# Designing a minibinder for an Actinomadura flavin reductase

The site on this target, a flavin reductase family protein from Actinomadura, mixes exposed nonpolar side chains with charged ones. The chemical problem is that burying the first kind is favorable, while stripping water from the second is costly. Every structure and every effect on binding described here comes from computation, not experiment.

Target sequence: MTSVDNAAGPTQSAFRRVMGAFPTGVTVLAAMAGRSPRGMTANAVLSLSLDPMLVLAAVKRGGRFASTMAGVREFSVNVLAEQQREIADWFASPVRYEAPDEFAAVAWRRSRRTDAPLLEGAAAHLDCRVVELTPGGDHVVLVGEVLDCAADHDRSPLVWFGGGYCGLDRAAGVRGDGGPRA

Starting binder, 63 residues: DESEEERRRKARILFKNYIELKKIVREASGDDSSDDDDGGLSEEQQEILRKLFRPAVKYVYRN

The two are predicted to dock like this:
Amino acid sequence: MTSVDNAAGPTQSAFRRVMGAFPTGVTVLAAMAGRSPRGMTANAVLSLSLDPMLVLAAVKRGGRFASTMAGVREFSVNVLAEQQREIADWFASPVRYEAPDEFAAVAWRRSRRTDAPLLEGAAAHLDCRVVELTPGGDHVVLVGEVLDCAADHDRSPLVWFGGGYCGLDRAAGVRGDGGPRA
Amino acid sequence: DESEEERRRKARILFKNYIELKKIVREASGDDSSDDDDGGLSEEQQEILRKLFRPAVKYVYRN
Repeated sequence: MTSVDNAAGPTQSAFRRVMGAFPTGVTVLAAMAGRSPRGMTANAVLSLSLDPMLVLAAVKRGGRFASTMAGVREFSVNVLAEQQREIADWFASPVRYEAPDEFAAVAWRRSRRTDAPLLEGAAAHLDCRVVELTPGGDHVVLVGEVLDCAADHDRSPLVWFGGGYCGLDRAAGVRGDGGPRA
Repeated sequence: DESEEERRRKARILFKNYIELKKIVREASGDDSSDDDDGGLSEEQQEILRKLFRPAVKYVYRN
């Protein structure tokens, strides 16, 4: 490779803008640090495996939630409903550290299976056991084994698209009994 | 020594304050042309919000 070309690779801003073209759901990952519930908004969550049942999430390194996950065995994935946009903002903001605990401003309950915090009003939740924490640049890859899960199919999900929160609108004119909604 | 009902009441008050202060911070920055940036606050705005939110927490939990 001989040239010093001044065409730099993509900037971080360009990368984020491109990734904004890929819509995702929005979750809050949550765990108990002793008696203190901890949570963090995450949209980098996916179904990794069906056998065993595994989920994968990317967790920003260096924050309170990442430190929490290094010391706990269980966590929840709370799939947010479209009405929970401000809850997504709360768990993405360091403002939550000013309250007596991170869940002081939200309605939640403990999971019967894992003791992990479950957000009331969520569209779905997963109860997970930590399987692996692996470095991934400025993030940690969190793999969880799904121990229990539930969904409220009457609640529409919160969507992250184009660098903003929105709701899901079903495509006009789509009628089918086996389409993508099945 | 707080009842669950009192905790939930405090939570609703605190969340309402958070939402209102976030709106104020966004508007006060003069950077409210965020139709295409519909929820994000800059790091600077986040720090201002933290400073404004501390007293609200203190007030709610002042006993």

The binder has two helices joined by a loop. Each variant edits the best binder so far, called the reference.

## The two helices

What do R8N, Y18Q and K22V do? Binder R8 forms a salt bridge with target E120, and binder K22 with target E86 and D89. Binder Y18 lies on target W90 and V95 and hydrogen-bonds to the D89 backbone. The edits are predicted to weaken binding greatly. No reliable pose emerges, plausibly because charge pairs and aromatic packing vanish together.

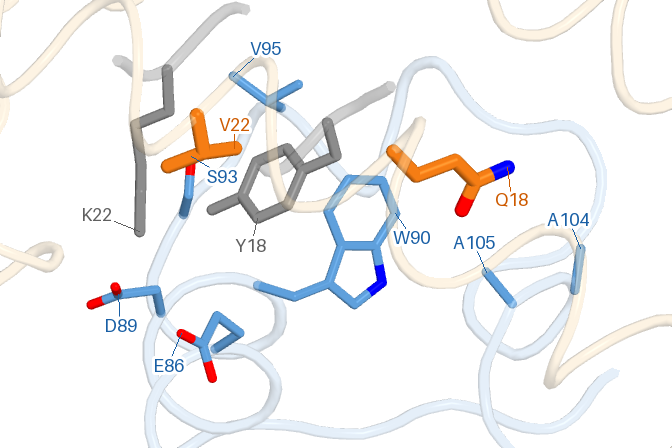
Y18Q and K22V near target E86, D89, W90 and V95, with old side chains gray, new ones orange and target residues blue. The close-ups each come from a single predicted structure, whose polar contacts are dashed; the description keeps to bonds found in a majority of the models.

How do A11F, R54S and V57H fare? The old residues touch target A105, E98 and A99 respectively, the arginine through a salt bridge. This variant comes out far behind in the prediction. Its placement is uncertain, so crowding at position 11 and the missing charge are only possible causes.

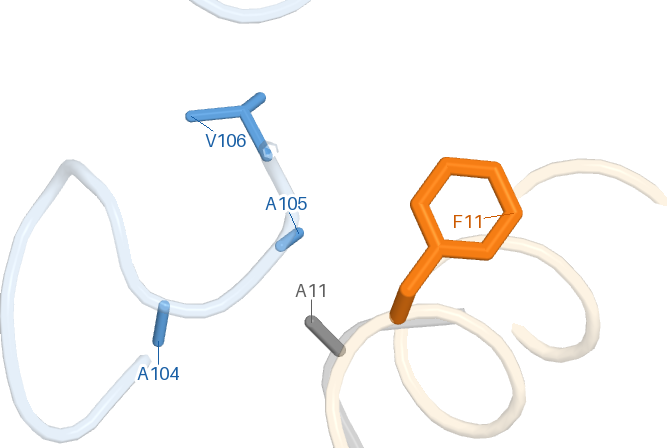
A11F, laid onto the earlier design's pose, beside target A104, A105 and V106.

What about R7F, Y18F and K22R? Binder R7 has no steady partner, while Y18 and K22 engage the target stretch from E86 to V95. The edits are predicted to strengthen binding, and this variant becomes the reference. In a shifted pose, binder F7 reaches target P100, D101 and A104, and binder F18 covers target D89, W90, S93 and V95. Binder R22 pairs with target D89, though binder R8 loses its salt bridge. Broader nonpolar packing may explain the gain, but no edit is isolated.

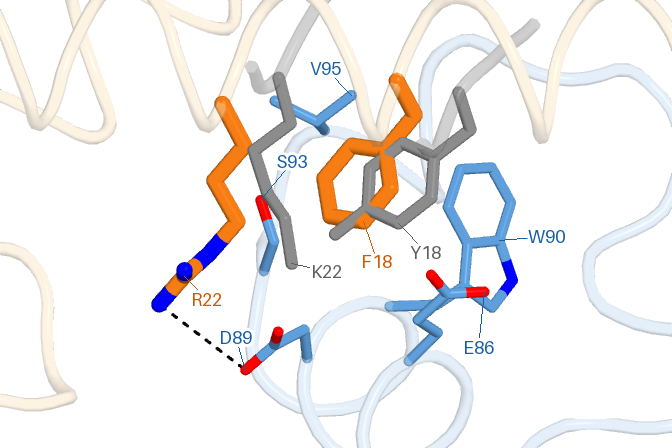
Y18F and K22R with target E86, D89, W90, S93 and V95.

## The loop and its flanking helices

What follows from D36L, D37E and D38N? Binder D36 pairs with target R16, binder D37 has no lasting contact, and binder D38 grazes target G163 and G164. The set is predicted to boost binding and is carried forward. Binder L36 settles against target T41, N43, W160 and Y165, and binder E37 meets target K60 and hydrogen-bonds to H139. Binder N38 stays peripheral, while its neighbor D35 takes over the salt bridge. The loop probably benefits from covering an aromatic patch while keeping a charge pair.

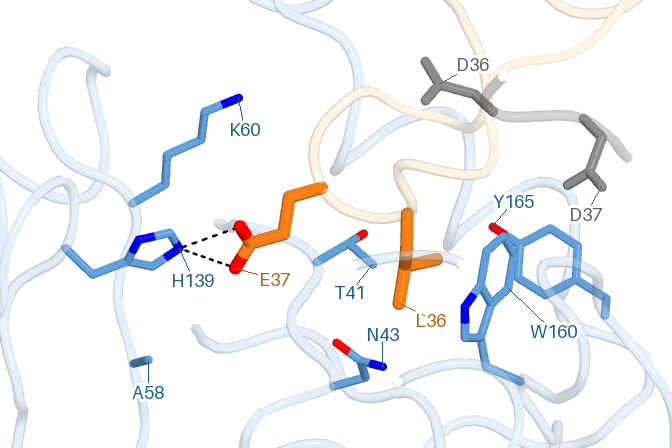
D36L and D37E near target T41, N43, K60, H139, W160 and Y165, with the old binder laid onto the new pose.

What is the effect of S34D, F53Y and P55K? Binder S34 rests on target G163, and binder F53 on target W90, V95 and E98; binder P55 has no steady contact. The edits are predicted to be beneficial, and all three join the reference. Binder D34 forms a salt bridge with target R16, while binder Y53 keeps the same partners and K55 gains none. The new charge pair may help, as may removing a proline from the second helix.

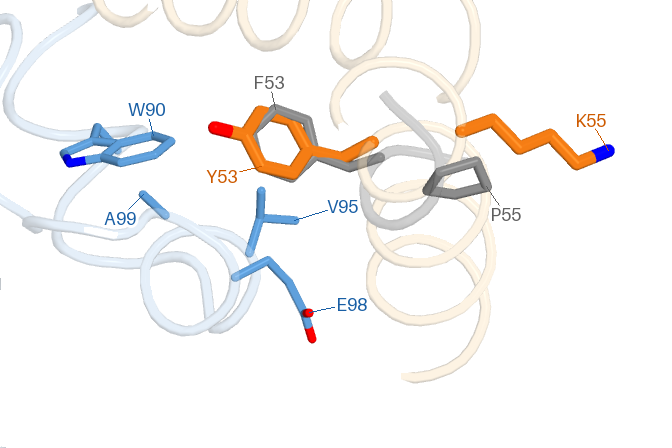
F53Y and P55K, shown with target W90, V95, E98 and A99.

Where do F15H, I19N and E37H lead? Binder F15 covers target E86, W90 and A105, binder I19 touches target E86, and binder E37 engages target K60 and H139. The edits are predicted to diminish binding sharply. Binder N19 gains a hydrogen bond to target E86, but binder H15 loses that neighbor, and binder H37 only brushes the surface. A more polar helix face and the lost loop hydrogen bond could both contribute.

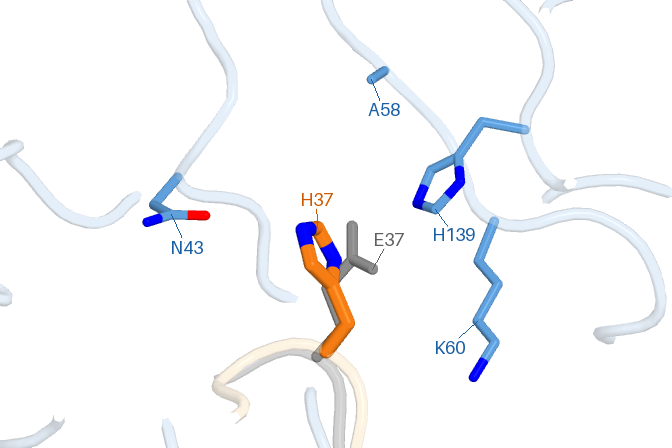
E37H beside target N43, A58, K60 and H139.

How does the interface respond to Y53F, R54K and Y59K? Binder Y53 sits on target W90, V95 and E98, binder R54 pairs with that glutamate, and binder Y59 has no regular partner. The combination is predicted to be neutral, so the reference stands. Binder F53 keeps the ring's contacts, and binder K54 touches target E98 without a salt bridge. Both the hydroxyl and this bridge appear dispensable.

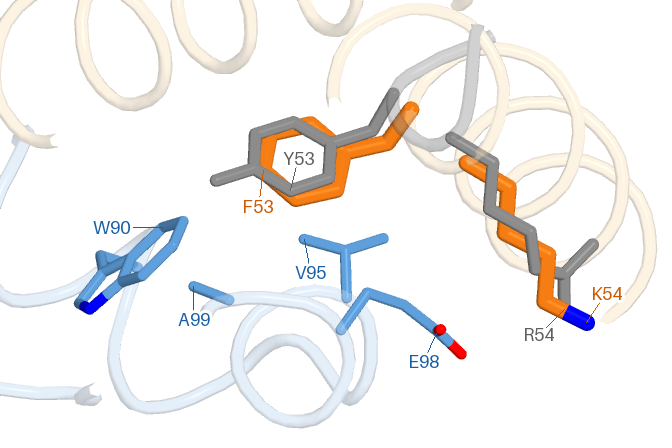
Y53F and R54K with target W90, V95, E98 and A99.

What happens with F15V, F18R and R54N? Both binder phenylalanines lie against target W90 and its neighbors, and binder R54 pairs with target E98. These edits are predicted to be strongly deleterious. The binder cannot be placed with confidence, perhaps because both rings are gone and a charge is introduced beside nonpolar surface.

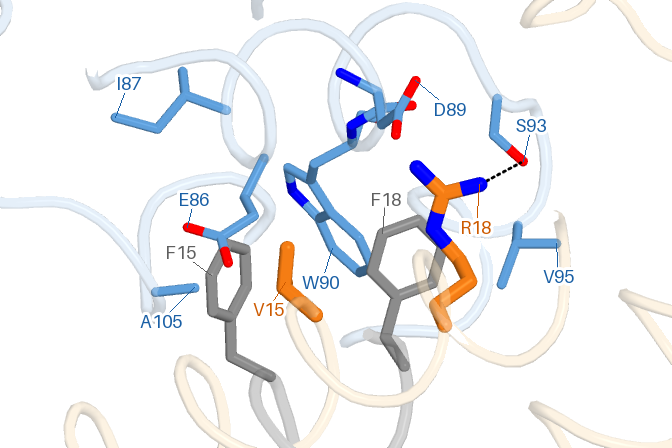
F18R and F15V near target E86, D89, W90, V95 and A105.

What do A11W, E37N and G39F bring? Binder A11 contacts target A104 and A105, binder E37 contacts target K60 and H139, and binder G39 skims target D89 and A92. In the prediction, the variant falls far behind. Binder W11 reaches target A99, P100 and A104, and binder F39 spreads over the patch around target W160 and Y165. However, binder N37 loses the glutamate's partners, and binder D34 leaves target R16. The added bulk may displace the loop's polar anchors.

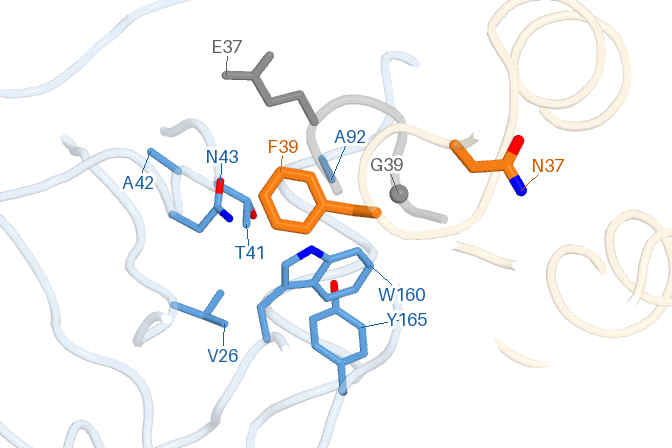
G39F and E37N near target T41, N43, A92, W160 and Y165.

How do I19H, N38L and Y53I compare with the reference? Binder I19 touches target E86, binder N38 grazes target A92, and binder Y53 covers target W90, V95 and E98. Binding is predicted to weaken greatly. Binder H19 adds a hydrogen bond to the backbone of target E86, binder L38 remains marginal, and binder I53 falls short of target W90. Losing the ring at 53 is a plausible cause, though the histidine may also carry a cost.

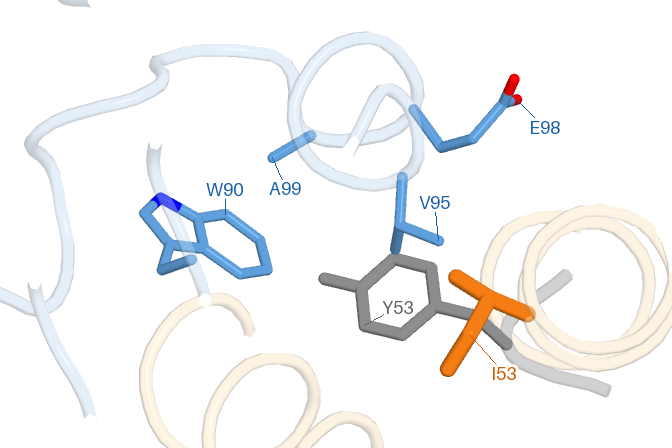
Y53I beside target W90, V95, E98 and A99.

What comes of L36R, G39R and Y53E? Binder L36 lies on the patch around target W160 and Y165, binder G39 skims target D89 and A92, and binder Y53 meets target W90, V95 and E98. The edits are predicted to diminish binding severely. No dependable pose is found, possibly because charges replace two side chains that cover aromatic surface.

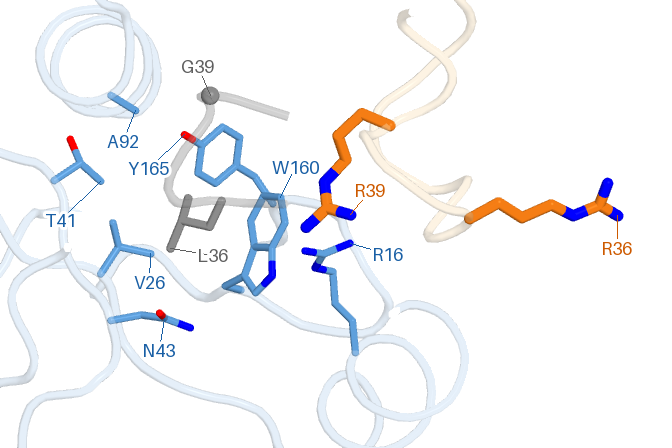
L36R and G39R, laid onto the earlier design's pose, near target R16, T41, N43, W160 and Y165.

And L36F, E37D and Y53F? Binder L36 touches target T41, N43, W160 and Y165, binder E37 touches target K60 and H139, and binder Y53 touches target W90, V95 and E98. The variant comes out about level in the prediction and is not adopted. All those partners remain, and binder F36 adds target V26 and A42. Preserving each side chain's character seems sufficient, and the extra contacts bring no evident gain.

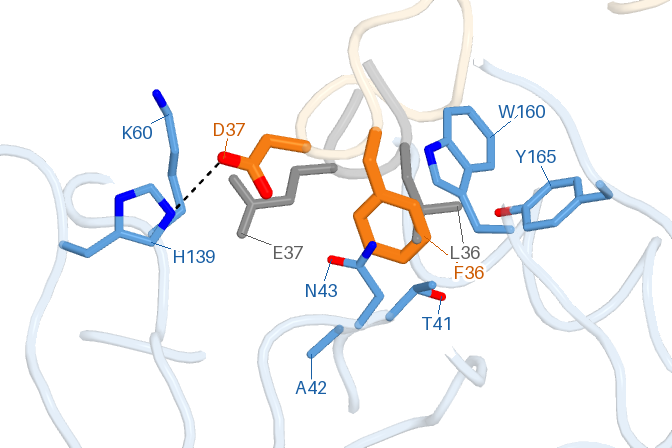
L36F and E37D with target T41, N43, K60, H139, W160 and Y165.

What results from D34N, L36S and L49M? Binder D34 pairs with target R16, binder L36 covers the patch around target W160, and binder L49 touches target V95. The edits are predicted to weaken binding. Binder N34 trades the salt bridge for contact with target G163. Binder S36 hydrogen-bonds to target N43 and keeps W160, but loses T41 and Y165. Since binder M49 still meets target V95, the loop edits are the likelier cause.

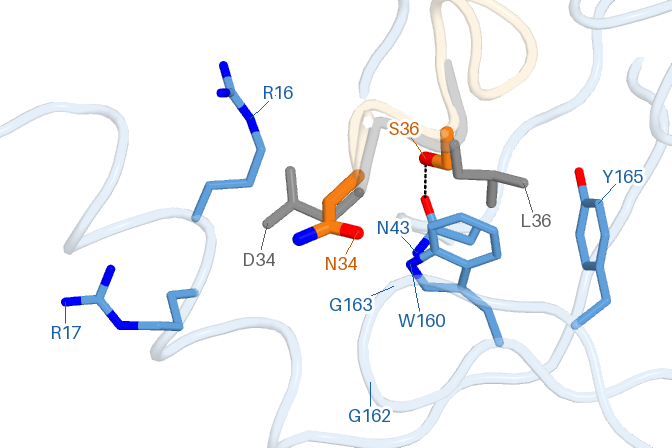
L36S and D34N near target R16, N43, W160, G163 and Y165.

## The N-terminal end and the second helix

How do F7R, Y53F and R54K turn out? Binder F7 rests on target P100 and A104, binder Y53 on target W90, V95 and E98, and binder R54 pairs with that glutamate. The edits are predicted to be neutral, leaving the reference in place. Binder R7 has no steady contact, F53 keeps the ring's partners, and K54 gives up the salt bridge. This suggests that the ring at 7 matters little here, although it arrived in a favorable set.

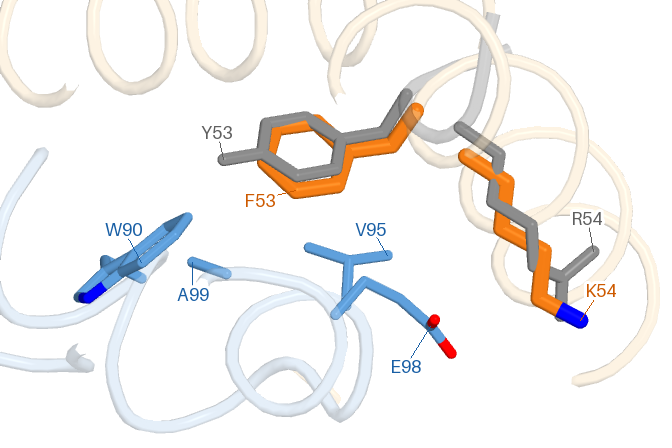
Y53F and R54K next to target W90, V95, E98 and A99.

What about D1S, E5A and Y53F? Binder D1 and E5 have no lasting contacts, while binder Y53 lies on target W90, V95 and E98. Predicted binding is about unchanged, and the reference stays. The new terminal residues remain unengaged, and binder F53 packs as tyrosine does. The earlier predicted gain therefore probably owes more to S34D or P55K than to F53Y.

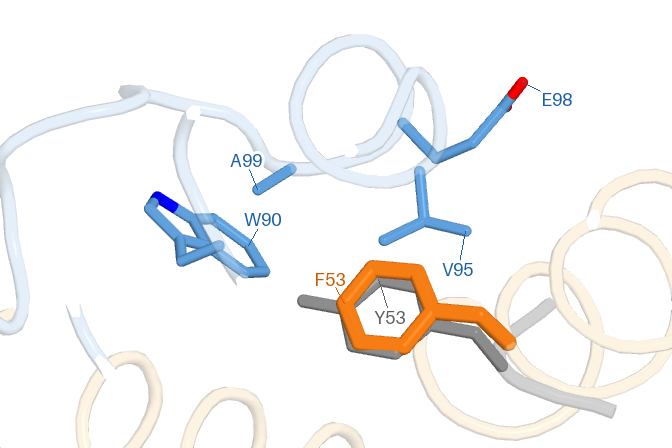
Y53F with target W90, V95, E98 and A99.

What do F7Y, S29T and R50K do? Binder F7 touches target P100 and A104, binder S29 has no steady partner, and binder R50 lies on target V95 and pairs with E98. This set is predicted to be neutral and is not kept. Binder Y7 retains only target A104, binder T29 stays unengaged, and binder K50 touches target E98 without a salt bridge. The lost contacts apparently contribute little.

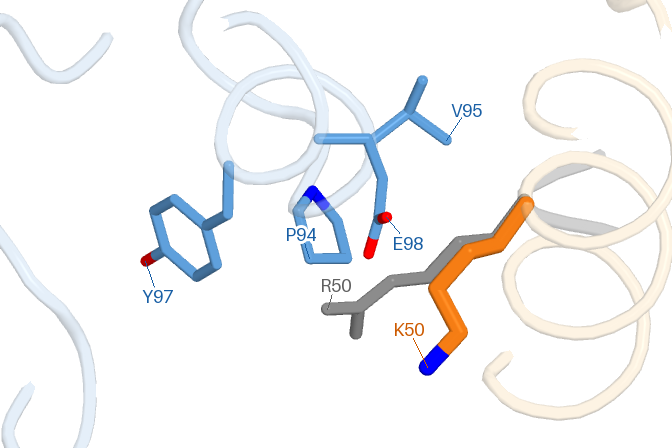
R50K near target P94, V95, Y97 and E98.

## The whole interface

The best design carries R7F, Y18F, K22R, S34D, D36L, D37E, D38N, F53Y and P55K. It comes out far ahead of the start in the prediction, with a confidently modelled interface.

Final sequence: DESEEEFRRKARILFKNFIELRKIVREASGDDSDDLENGGLSEEQQEILRKLYRKAVKYVYRN

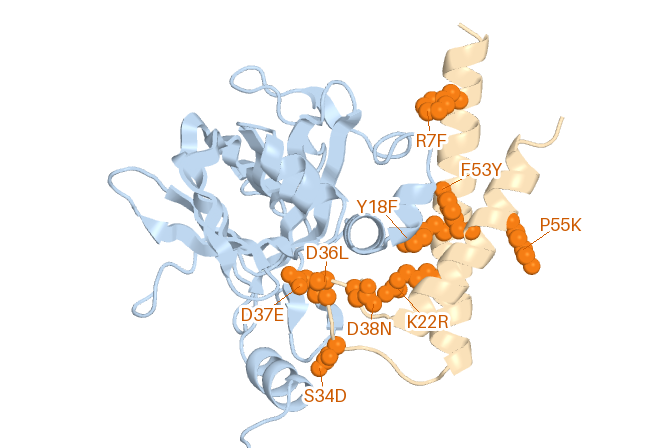
The final complex, with the target pale blue, the binder pale orange and side chains that differ from the start as orange spheres.

What does this target want from a binder? Because the edits come in groups, each position's role is an inference. The predictions favor aromatic rings at binder positions 15, 18 and 53 around target W90, with phenylalanine or tyrosine equally suitable at 53. Beside them, the best design places nonpolar I19 and L49 against target E86 and V95, and binder R22 against target D89.

In the binder's loop, the predictions favor leucine or phenylalanine at 36 against target W160 and Y165, an acid at 37 for target K60 and H139, and an acid at 34 for target R16. Binder position 7 is tolerant, and lysine can replace arginine at 50 or 54.

The predictions disfavor sets of edits that shrink the central nonpolar side chains or make them polar or charged, as well as sets that put bulky residues at binder positions 11 and 39. Added contact area does not appear to compensate for disturbing the loop's polar anchors.